A glycine, with no side chain to cover the backbone, sits in the strand where this 94-residue minibinder meets its target, the HMA domain of the rice cation-transporting ATPase HMA5. All structures and outcomes here come from computation, with no assay behind them.

Target sequence: DKILLGLTGLHTERDVNVLHDILKKMIGLRQFDVNATVSEVEIIFDPEAVGLRSIVDAIETGSNGRL

Starting binder: MIYVFLAEKDGFENVEMKLRFPKEEVTVTVGDDTTVVLRREGNRLTMTLNHKGKTYTGTVTFEEGEKIYITIKIPKKIRKIMRKVVKKIYKKLQ

This is the structural model for those sequences.
């Protein structure tokens, strides 16, 4: 599955690095492409391996709600 | 705040917003042809989008104190307008 995720806190290179660290550890993500200019990330994932809600929760927990 | 566009193969996509909604109603407009109303009635939140006279609705029941995930299914071709709508909604909820 392919999603476009908007993150209102995603602005700086530090924000990008935080997001990368969270996503690269997740099982079931095939690809992600971070665009800090528009505060969005495009994610391709295996819906049998990981759920949309789990991706959202991981980002929120891993960033302490900042992203 | 986090929002999601999940495309489906029928030319539509699901737009999910994760939010807290302490208000009774929020209305936003984009341009001269798009209006969105979010209305809370008790523990139910309804999102109604009117775009060029066409209406799309999403509804969810939630428990107090929890974050709300509300989804509305819209044509993929209006994603750019929906991005603006979502951002205006989040700004009003700050």
């Amino acid at each position: 599955d392919k999603i476009l995720l908007g993150l209102t806190g995603l602005h700086t290179e530090r924000d990008v690095n935080v997001l990368h660290d969270i996503l690269k550890k997740m099982i079931g993500l095939r690809q992600f492409d971070v665009n800090a200019t528009v505060s969005e990330v495009e994610i391709i994932f295996d819906p049998e391996a990981v759920g949309l809600r789990s991706i959202v929760d991981a980002i929120e927990t891993g960033s302490n709600g900042r992203l | 705040m986090i929002y999601v566009f999940l495309a489906e193969k029928d030319g539509f996509e699901n737009v999910e917003m994760k939010l807290r909604f302490p208000k009774e109603e929020v209305t936003v407009t984009v341009g001269d042809d798009t209006t969105v109303v979010l209305r809370r009635e008790g523990n139910r939140l309804t999102m109604t989008l009117n775009h060029k006279g066409k209406t799309y609705t999403g509804t969810v029941t939630f428990e107090e104190g929890e974050k709300i995930y509300i989804t509305i299914k819209i044509p993929k071709k209006i994603r750019k307008i929906m991005r603006k709508v979502v951002k205006k909604i989040y700004k009003k909820l700050q």

The binder's first strand pairs with that target strand through backbone hydrogen bonds. Every mutation is made in the binder, on the current lead, which at first is the starting design.

## Variant 1

Tyr3 pairs with and covers target Gly6, while loop residue Lys67 grazes target Glu60. Would mutating tyrosine 3 to leucine and lysine 67 to arginine give a better binder?

Result: No, a worse one is predicted. The complex cannot be modelled reliably, and neither mutation can be singled out.

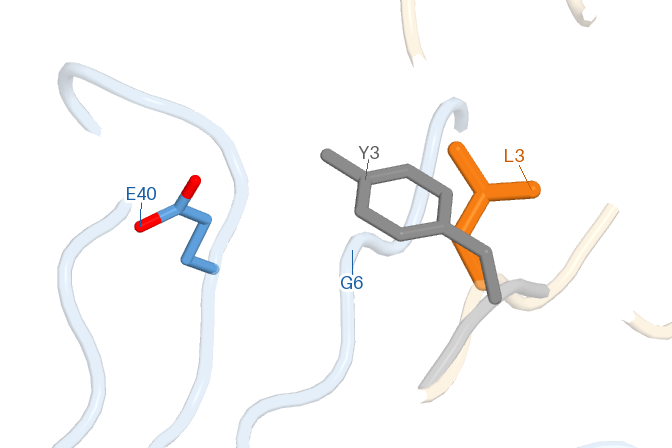
Tyrosine 3 to leucine near target Gly6 and Glu40, with the old side chain gray, the new one orange and target residues blue. Dashes in these pictures mark polar contacts in a single prediction; the discussion ignores those that don't recur across predictions.

## Variant 2

Along the strand from Tyr3 and target Gly6, Phe5 pairs with and rests against target Leu4. In which direction do tyrosine 3 to arginine and phenylalanine 5 to isoleucine push binding?

Result: Downward, in the prediction, with no dependable placement. Losing either aromatic ring could be responsible.

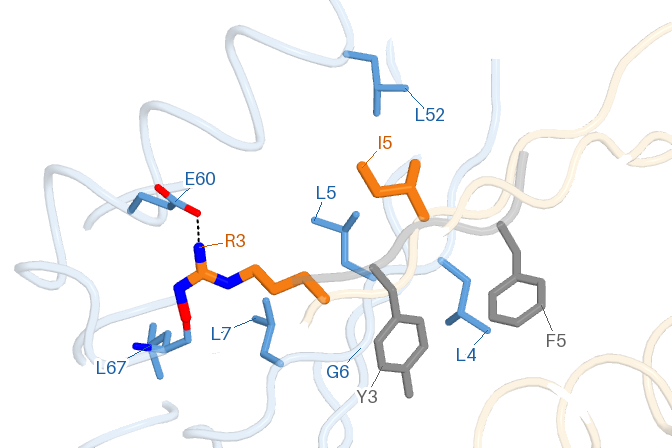
Tyrosine 3 to arginine and phenylalanine 5 to isoleucine, with target Leu4 and Gly6.

## Variant 3

Lys18, on the second strand, forms salt bridges with target Asp57 and Glu60. Is binding impaired by mutating lysine 18 to phenylalanine?

Result: Not at all; predicted binding is enhanced, and this becomes the current lead. Phe18 lies against target Leu52 and Val56, while Val4 leaves that leucine, and Ile2 and Lys67 settle against target Glu60. Covering the nonpolar helix patch probably repays the loss of exposed salt bridges.

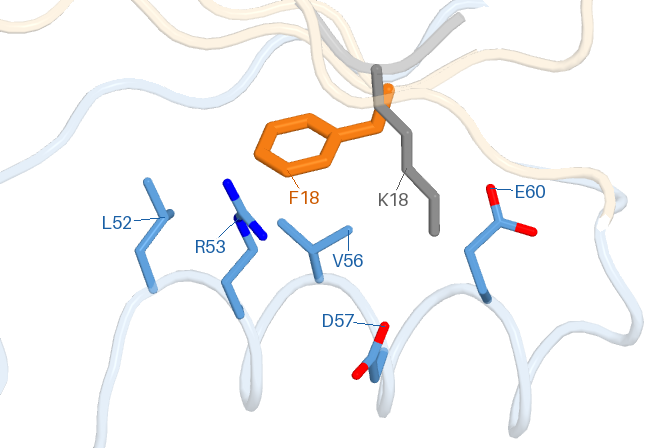
Lysine 18 to phenylalanine, with target Leu52, Val56, Asp57 and Glu60.

## Variant 4

Terminal Met1 hydrogen-bonds to the backbones of target Thr8 and Leu67, and Tyr3 covers target Gly6 and Thr8. Does a variant with methionine 1 to valine and tyrosine 3 to leucine outperform the current lead?

Result: No, it is predicted to underperform badly, with no reliable docking. Leu3 recurs here, but again in company.

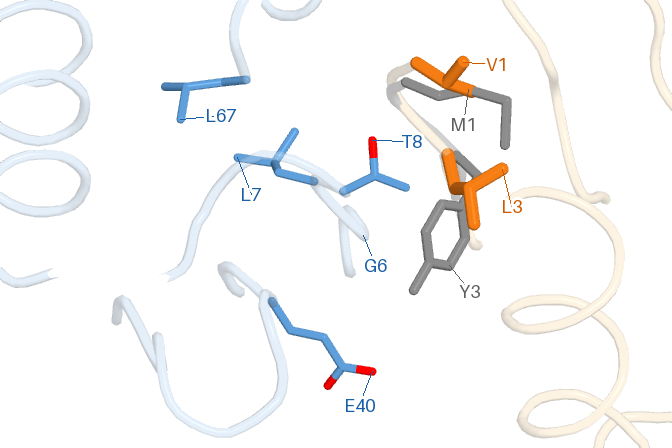
Methionine 1 to valine and tyrosine 3 to leucine, with target Gly6, Thr8 and Leu67.

## Variant 5

Is complex formation favoured or disfavoured by tyrosine 3 to asparagine alone, replacing the ring over target Gly6 and Thr8?

Result: Strongly disfavoured in the model, which leaves the binder's position uncertain. A small polar side chain probably cannot fill the space above the glycine as a broad ring does.

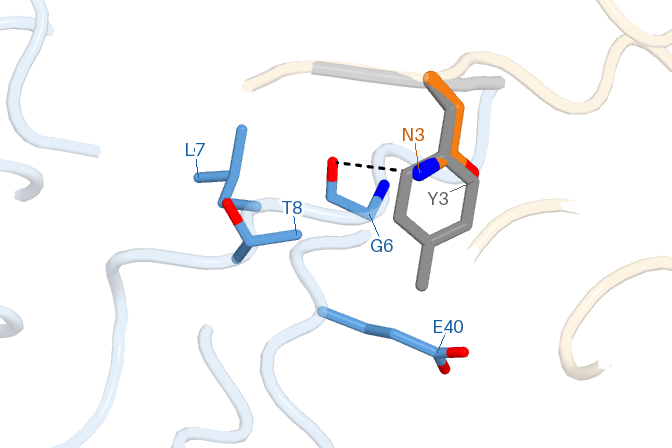
Tyrosine 3 to asparagine, with target Gly6 and Thr8.

## Variant 6

Phe5 pairs with the backbone of target Leu4. Would phenylalanine 5 to isoleucine give a better binder?

Result: No, a worse one is expected, and no convincing complex emerges. Isoleucine can make the same backbone bonds, so side-chain shape seems to matter.

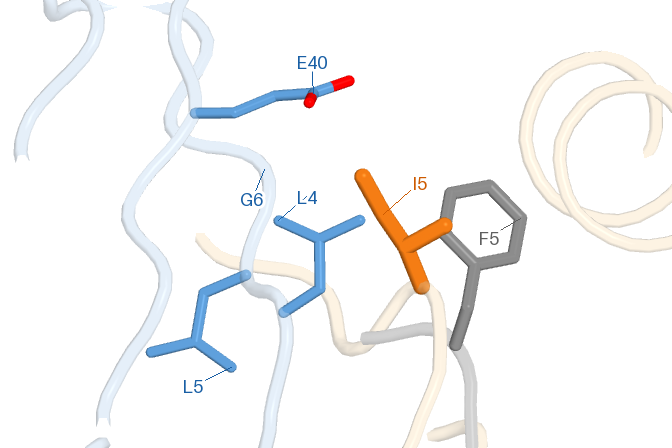
Phenylalanine 5 to isoleucine, with target Leu4.

## Variant 7

Met1 bonds to target Thr8 and Leu67, and Tyr3 to target Gly6. Which way do methionine 1 to serine and tyrosine 3 to glutamine push binding?

Result: Downward, as computed, without a trustworthy placement. The missing ring is a plausible cause, though serine may contribute.

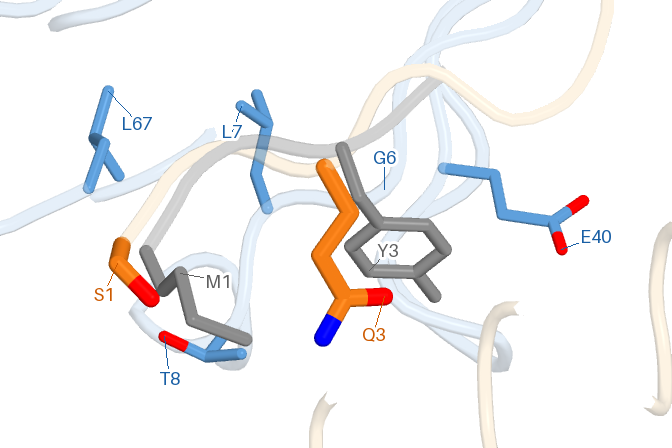
Methionine 1 to serine and tyrosine 3 to glutamine, with target Gly6, Thr8 and Leu67.

## Variant 8

Val4, midway along the pairing strand, touches target Leu5. Is binding impaired by valine 4 to glutamate?

Result: Yes, predicted binding is severely impaired, and the docking is unresolved. Burying a charge among nonpolar side chains is the likely cost.

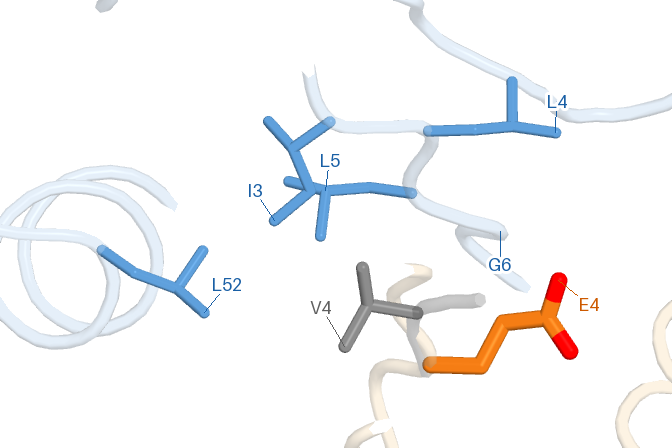
Valine 4 to glutamate, with target Ile3, Leu5 and Leu52.

## Variant 9

Ile2 nestles among target Leu7, Val56, Ile59 and Glu60, and Phe5 pairs with target Leu4. Does combining isoleucine 2 to asparagine with phenylalanine 5 to leucine outperform the current lead?

Result: No, it falls far behind in the prediction, lacking a reliable fit. Asparagine probably suits the greasy pocket poorly, but Leu5 in the binder may also hurt.

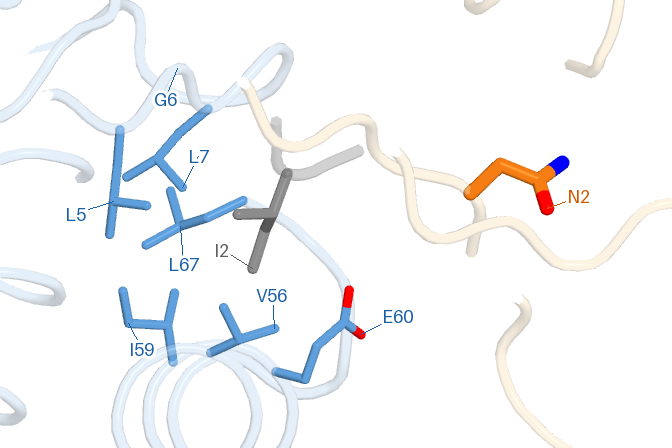
Isoleucine 2 to asparagine, laid onto the earlier design's pose, with target Leu7, Val56 and Ile59.

## Variant 10

Farther along the first strand, Leu6 brushes target Ile3 and Leu52, and Ala7 has no lasting contact. Is complex formation favoured or disfavoured by leucine 6 to lysine with alanine 7 to proline?

Result: Favoured in the model, making this the current lead. Pro7 meets target Lys2, Lys6 grazes target Ile3, and Val4 regains target Ile3 and Leu52, though Lys67 and Tyr90 lose some packing. Proline may steady the strand's end, or lysine may suit a partly exposed position.

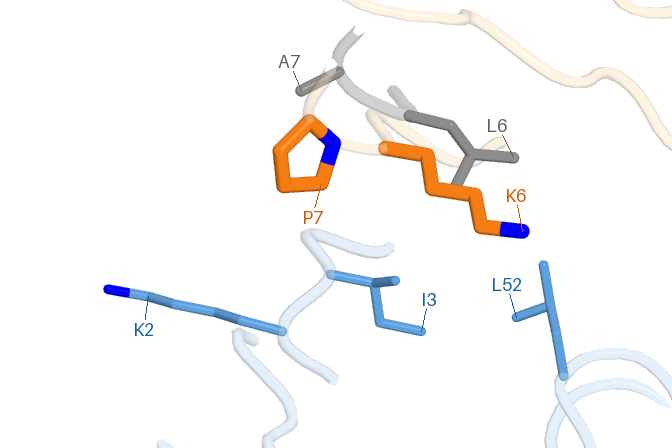
Leucine 6 to lysine and alanine 7 to proline, with target Lys2, Ile3 and Leu52.

## Variant 11

Tyr3 still pairs with and covers target Gly6. Would tyrosine 3 to glutamine by itself give a better binder?

Result: No, a much worse one is predicted, with no settled placement. Glutamine can hydrogen-bond but lacks the flat face this spot apparently prefers.

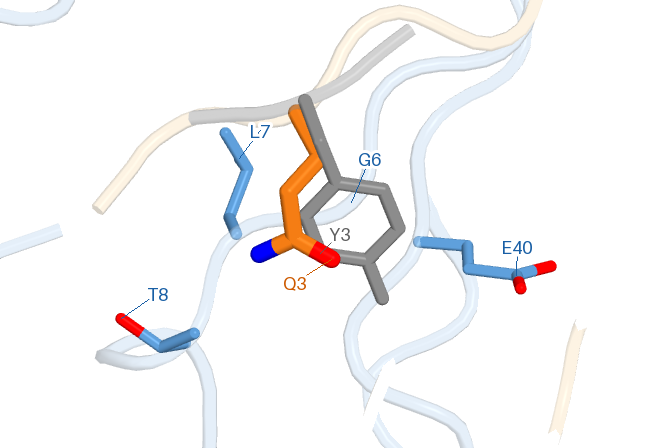
Tyrosine 3 to glutamine, with target Gly6 and Glu40.

## Variant 12

Met1 contacts target Thr8 and Leu67, while second-strand Met17 has no regular target partner. In which direction do methionine 1 to serine and methionine 17 to phenylalanine push binding?

Result: Predicted binding moves downward. Ser1 keeps the same contacts and Phe17 adds none, so the contacts do not explain the drop.

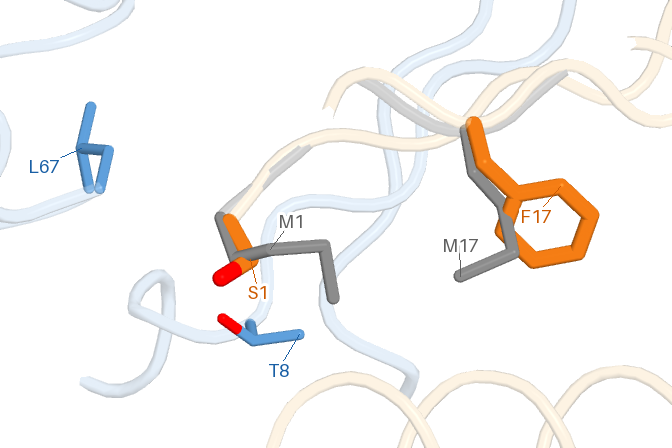
Methionine 1 to serine and methionine 17 to phenylalanine, with target Thr8 and Leu67.

## Variant 13

Ile2 fills the pocket beside target Leu7, Val56 and Ile59, and Lys67 now forms salt bridges with target Asp57 and Glu60. Is binding impaired by isoleucine 2 to valine with lysine 67 to leucine?

Result: Yes, heavily in the prediction, and the arrangement is uncertain. An underfilled pocket, lost charge pairing or both could account for it.

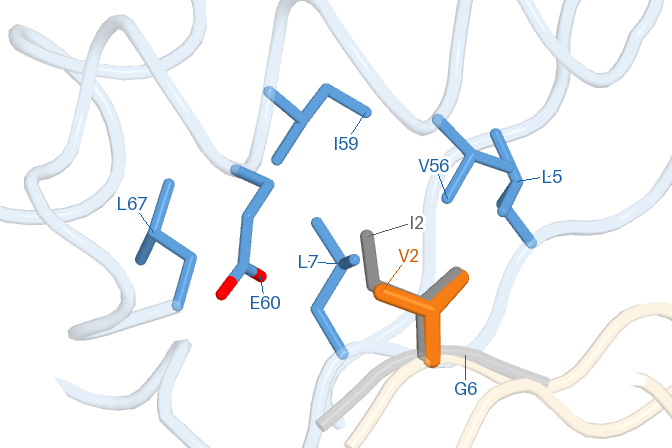
Isoleucine 2 to valine, with target Leu7, Val56 and Ile59.

## Variant 14

Met1 bonds to target Thr8 and Leu67, and second-strand Glu16 only skims target Leu52. Does a variant with methionine 1 to glycine and glutamate 16 to tyrosine outperform the current lead?

Result: Yes, by a wide predicted margin, and it becomes the current lead. Tyr16 rests on target Leu52, while Gly1 keeps only the hydrogen bonds to target Thr8. Elsewhere, Tyr3 hydrogen-bonds to target Glu40, Lys6 forms a salt bridge with target Asp1, and Tyr90 returns to target Thr8. Replacing a charge with a ring beside the nonpolar patch plausibly helps, although neither mutation is tested alone.

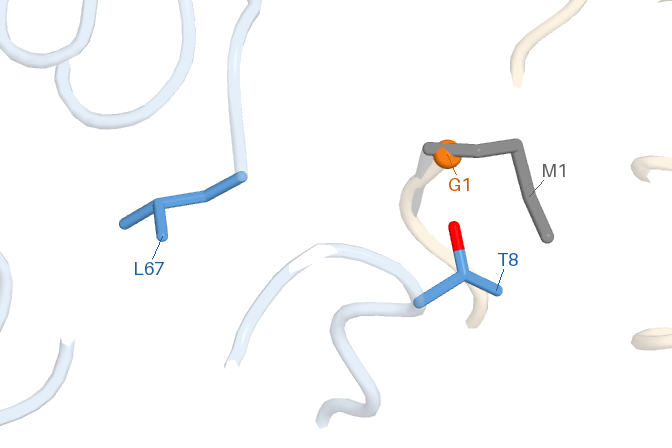
Methionine 1 to glycine, with target Thr8 and Leu67.

## Variant 15

Tyr69, on the seventh strand, leans on target Arg53, and helical Val86 makes no steady contact. Is complex formation favoured or disfavoured by tyrosine 69 to methionine with valine 86 to isoleucine?

Result: Neither; modelled binding is about the same, and the current lead stays. Met69 keeps the arginine contact, suggesting a ring is optional here, and Ile86 remains off the interface.

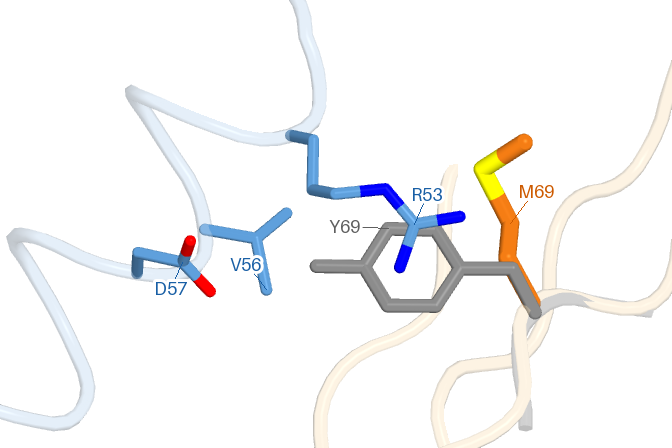
Tyrosine 69 to methionine, with target Arg53.

## Variant 16

Gly1 hydrogen-bonds to target Thr8 through its backbone. Would glycine 1 to serine give a better binder?

Result: No, a roughly equivalent one is predicted, so Gly1 stays. Ser1 adds a backbone bond to target Leu67 and packs against target Thr8, while Tyr3 and Tyr90 lose that threonine. The changes may cancel.

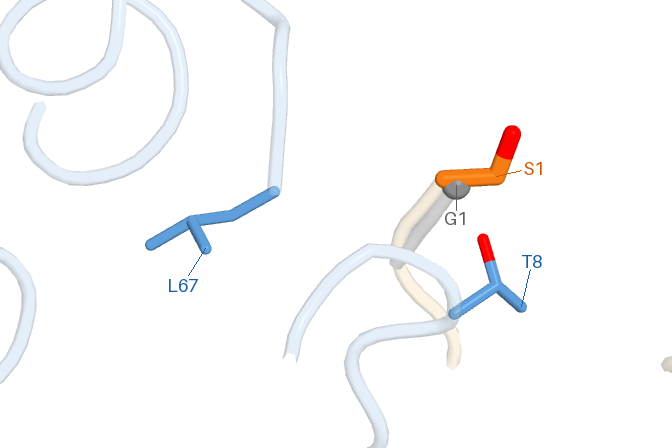
Glycine 1 to serine, with target Thr8 and Leu67.

## Variant 17

Phe5 pairs with and rests against target Leu4, and Pro7 now just grazes target Lys2. Which way do phenylalanine 5 to leucine and proline 7 to alanine push binding?

Result: Sharply downward in the model. Binder Leu5 keeps target Leu4 and reaches target Glu40, Ala7 brushes target Lys2 and Ile3, and the backbone pairing lengthens. However, Tyr3 loses its bond to target Glu40, Val4 its contact with target Ile3, and Lys6 its bridge to target Asp1. These losses may outweigh the gains, whichever mutation causes them.

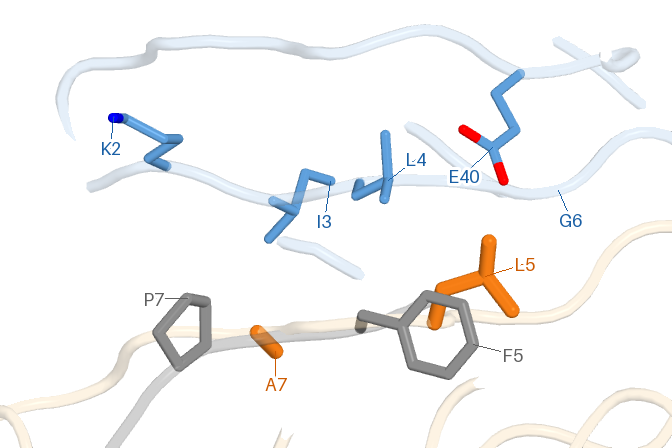
Phenylalanine 5 to leucine and proline 7 to alanine, with target Lys2, Leu4 and Glu40.

## Variant 18

Tyr3 covers target Gly6 and Thr8 and hydrogen-bonds to target Glu40, while seventh-strand Ile72 has no consistent contact. Is binding impaired by tyrosine 3 to glutamine with isoleucine 72 to methionine?

Result: Yes, predicted binding is greatly impaired. Gln3 retains only the backbone bond to target Gly6, and Met72 adds no contact. New polar contacts from Lys67 and Arg83 do not compensate. Given variant 11, losing the ring is the likelier cause.

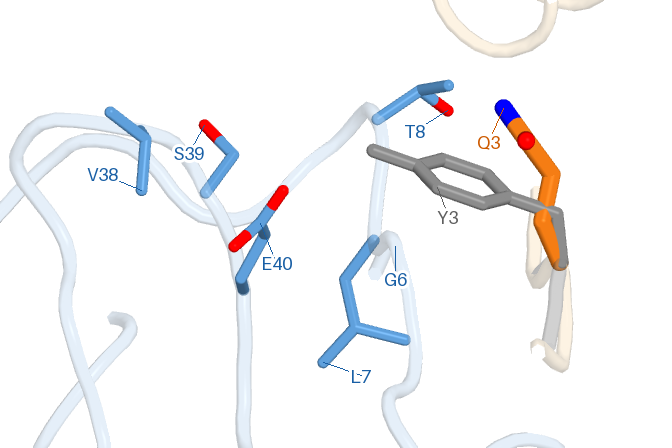
Tyrosine 3 to glutamine, with target Gly6, Thr8 and Glu40.

## What the target wants

The best design is variant 14, predicted to bind far better than the start. It carries methionine 1 to glycine, leucine 6 to lysine, alanine 7 to proline, glutamate 16 to tyrosine and lysine 18 to phenylalanine.

Final binder: GIYVFKPEKDGFENVYMFLRFPKEEVTVTVGDDTTVVLRREGNRLTMTLNHKGKTYTGTVTFEEGEKIYITIKIPKKIRKIMRKVVKKIYKKLQ

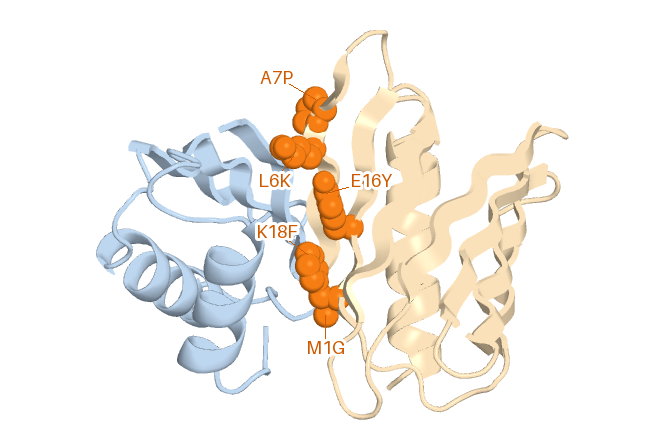
The final complex, with the target pale blue, the binder pale orange and side chains that differ from the start as orange spheres.

The predictions favour a binder strand paired with target Leu4, Gly6 and Thr8. One face carries aromatic rings, Tyr3 over the glycine and Phe5 against the leucine. The other carries branched nonpolar side chains, Ile2 and Val4, directed between the target's strand and helix.

They also favour covering target Leu52 and Val56 with Phe18, probably helped by Tyr16 on the leucine. Around the rim, Lys6, Lys67 and Arg83 pair with target Asp1, Glu60 and Glu40, respectively, though their separate worth is untested, as is that of Pro7. Binder position 1 accepts glycine or serine, and position 69 appears to accept methionine.

The predictions argue against removing the rings at binder positions 3 and 5, placing a negative charge at position 4 and, less certainly, making position 2 smaller or polar.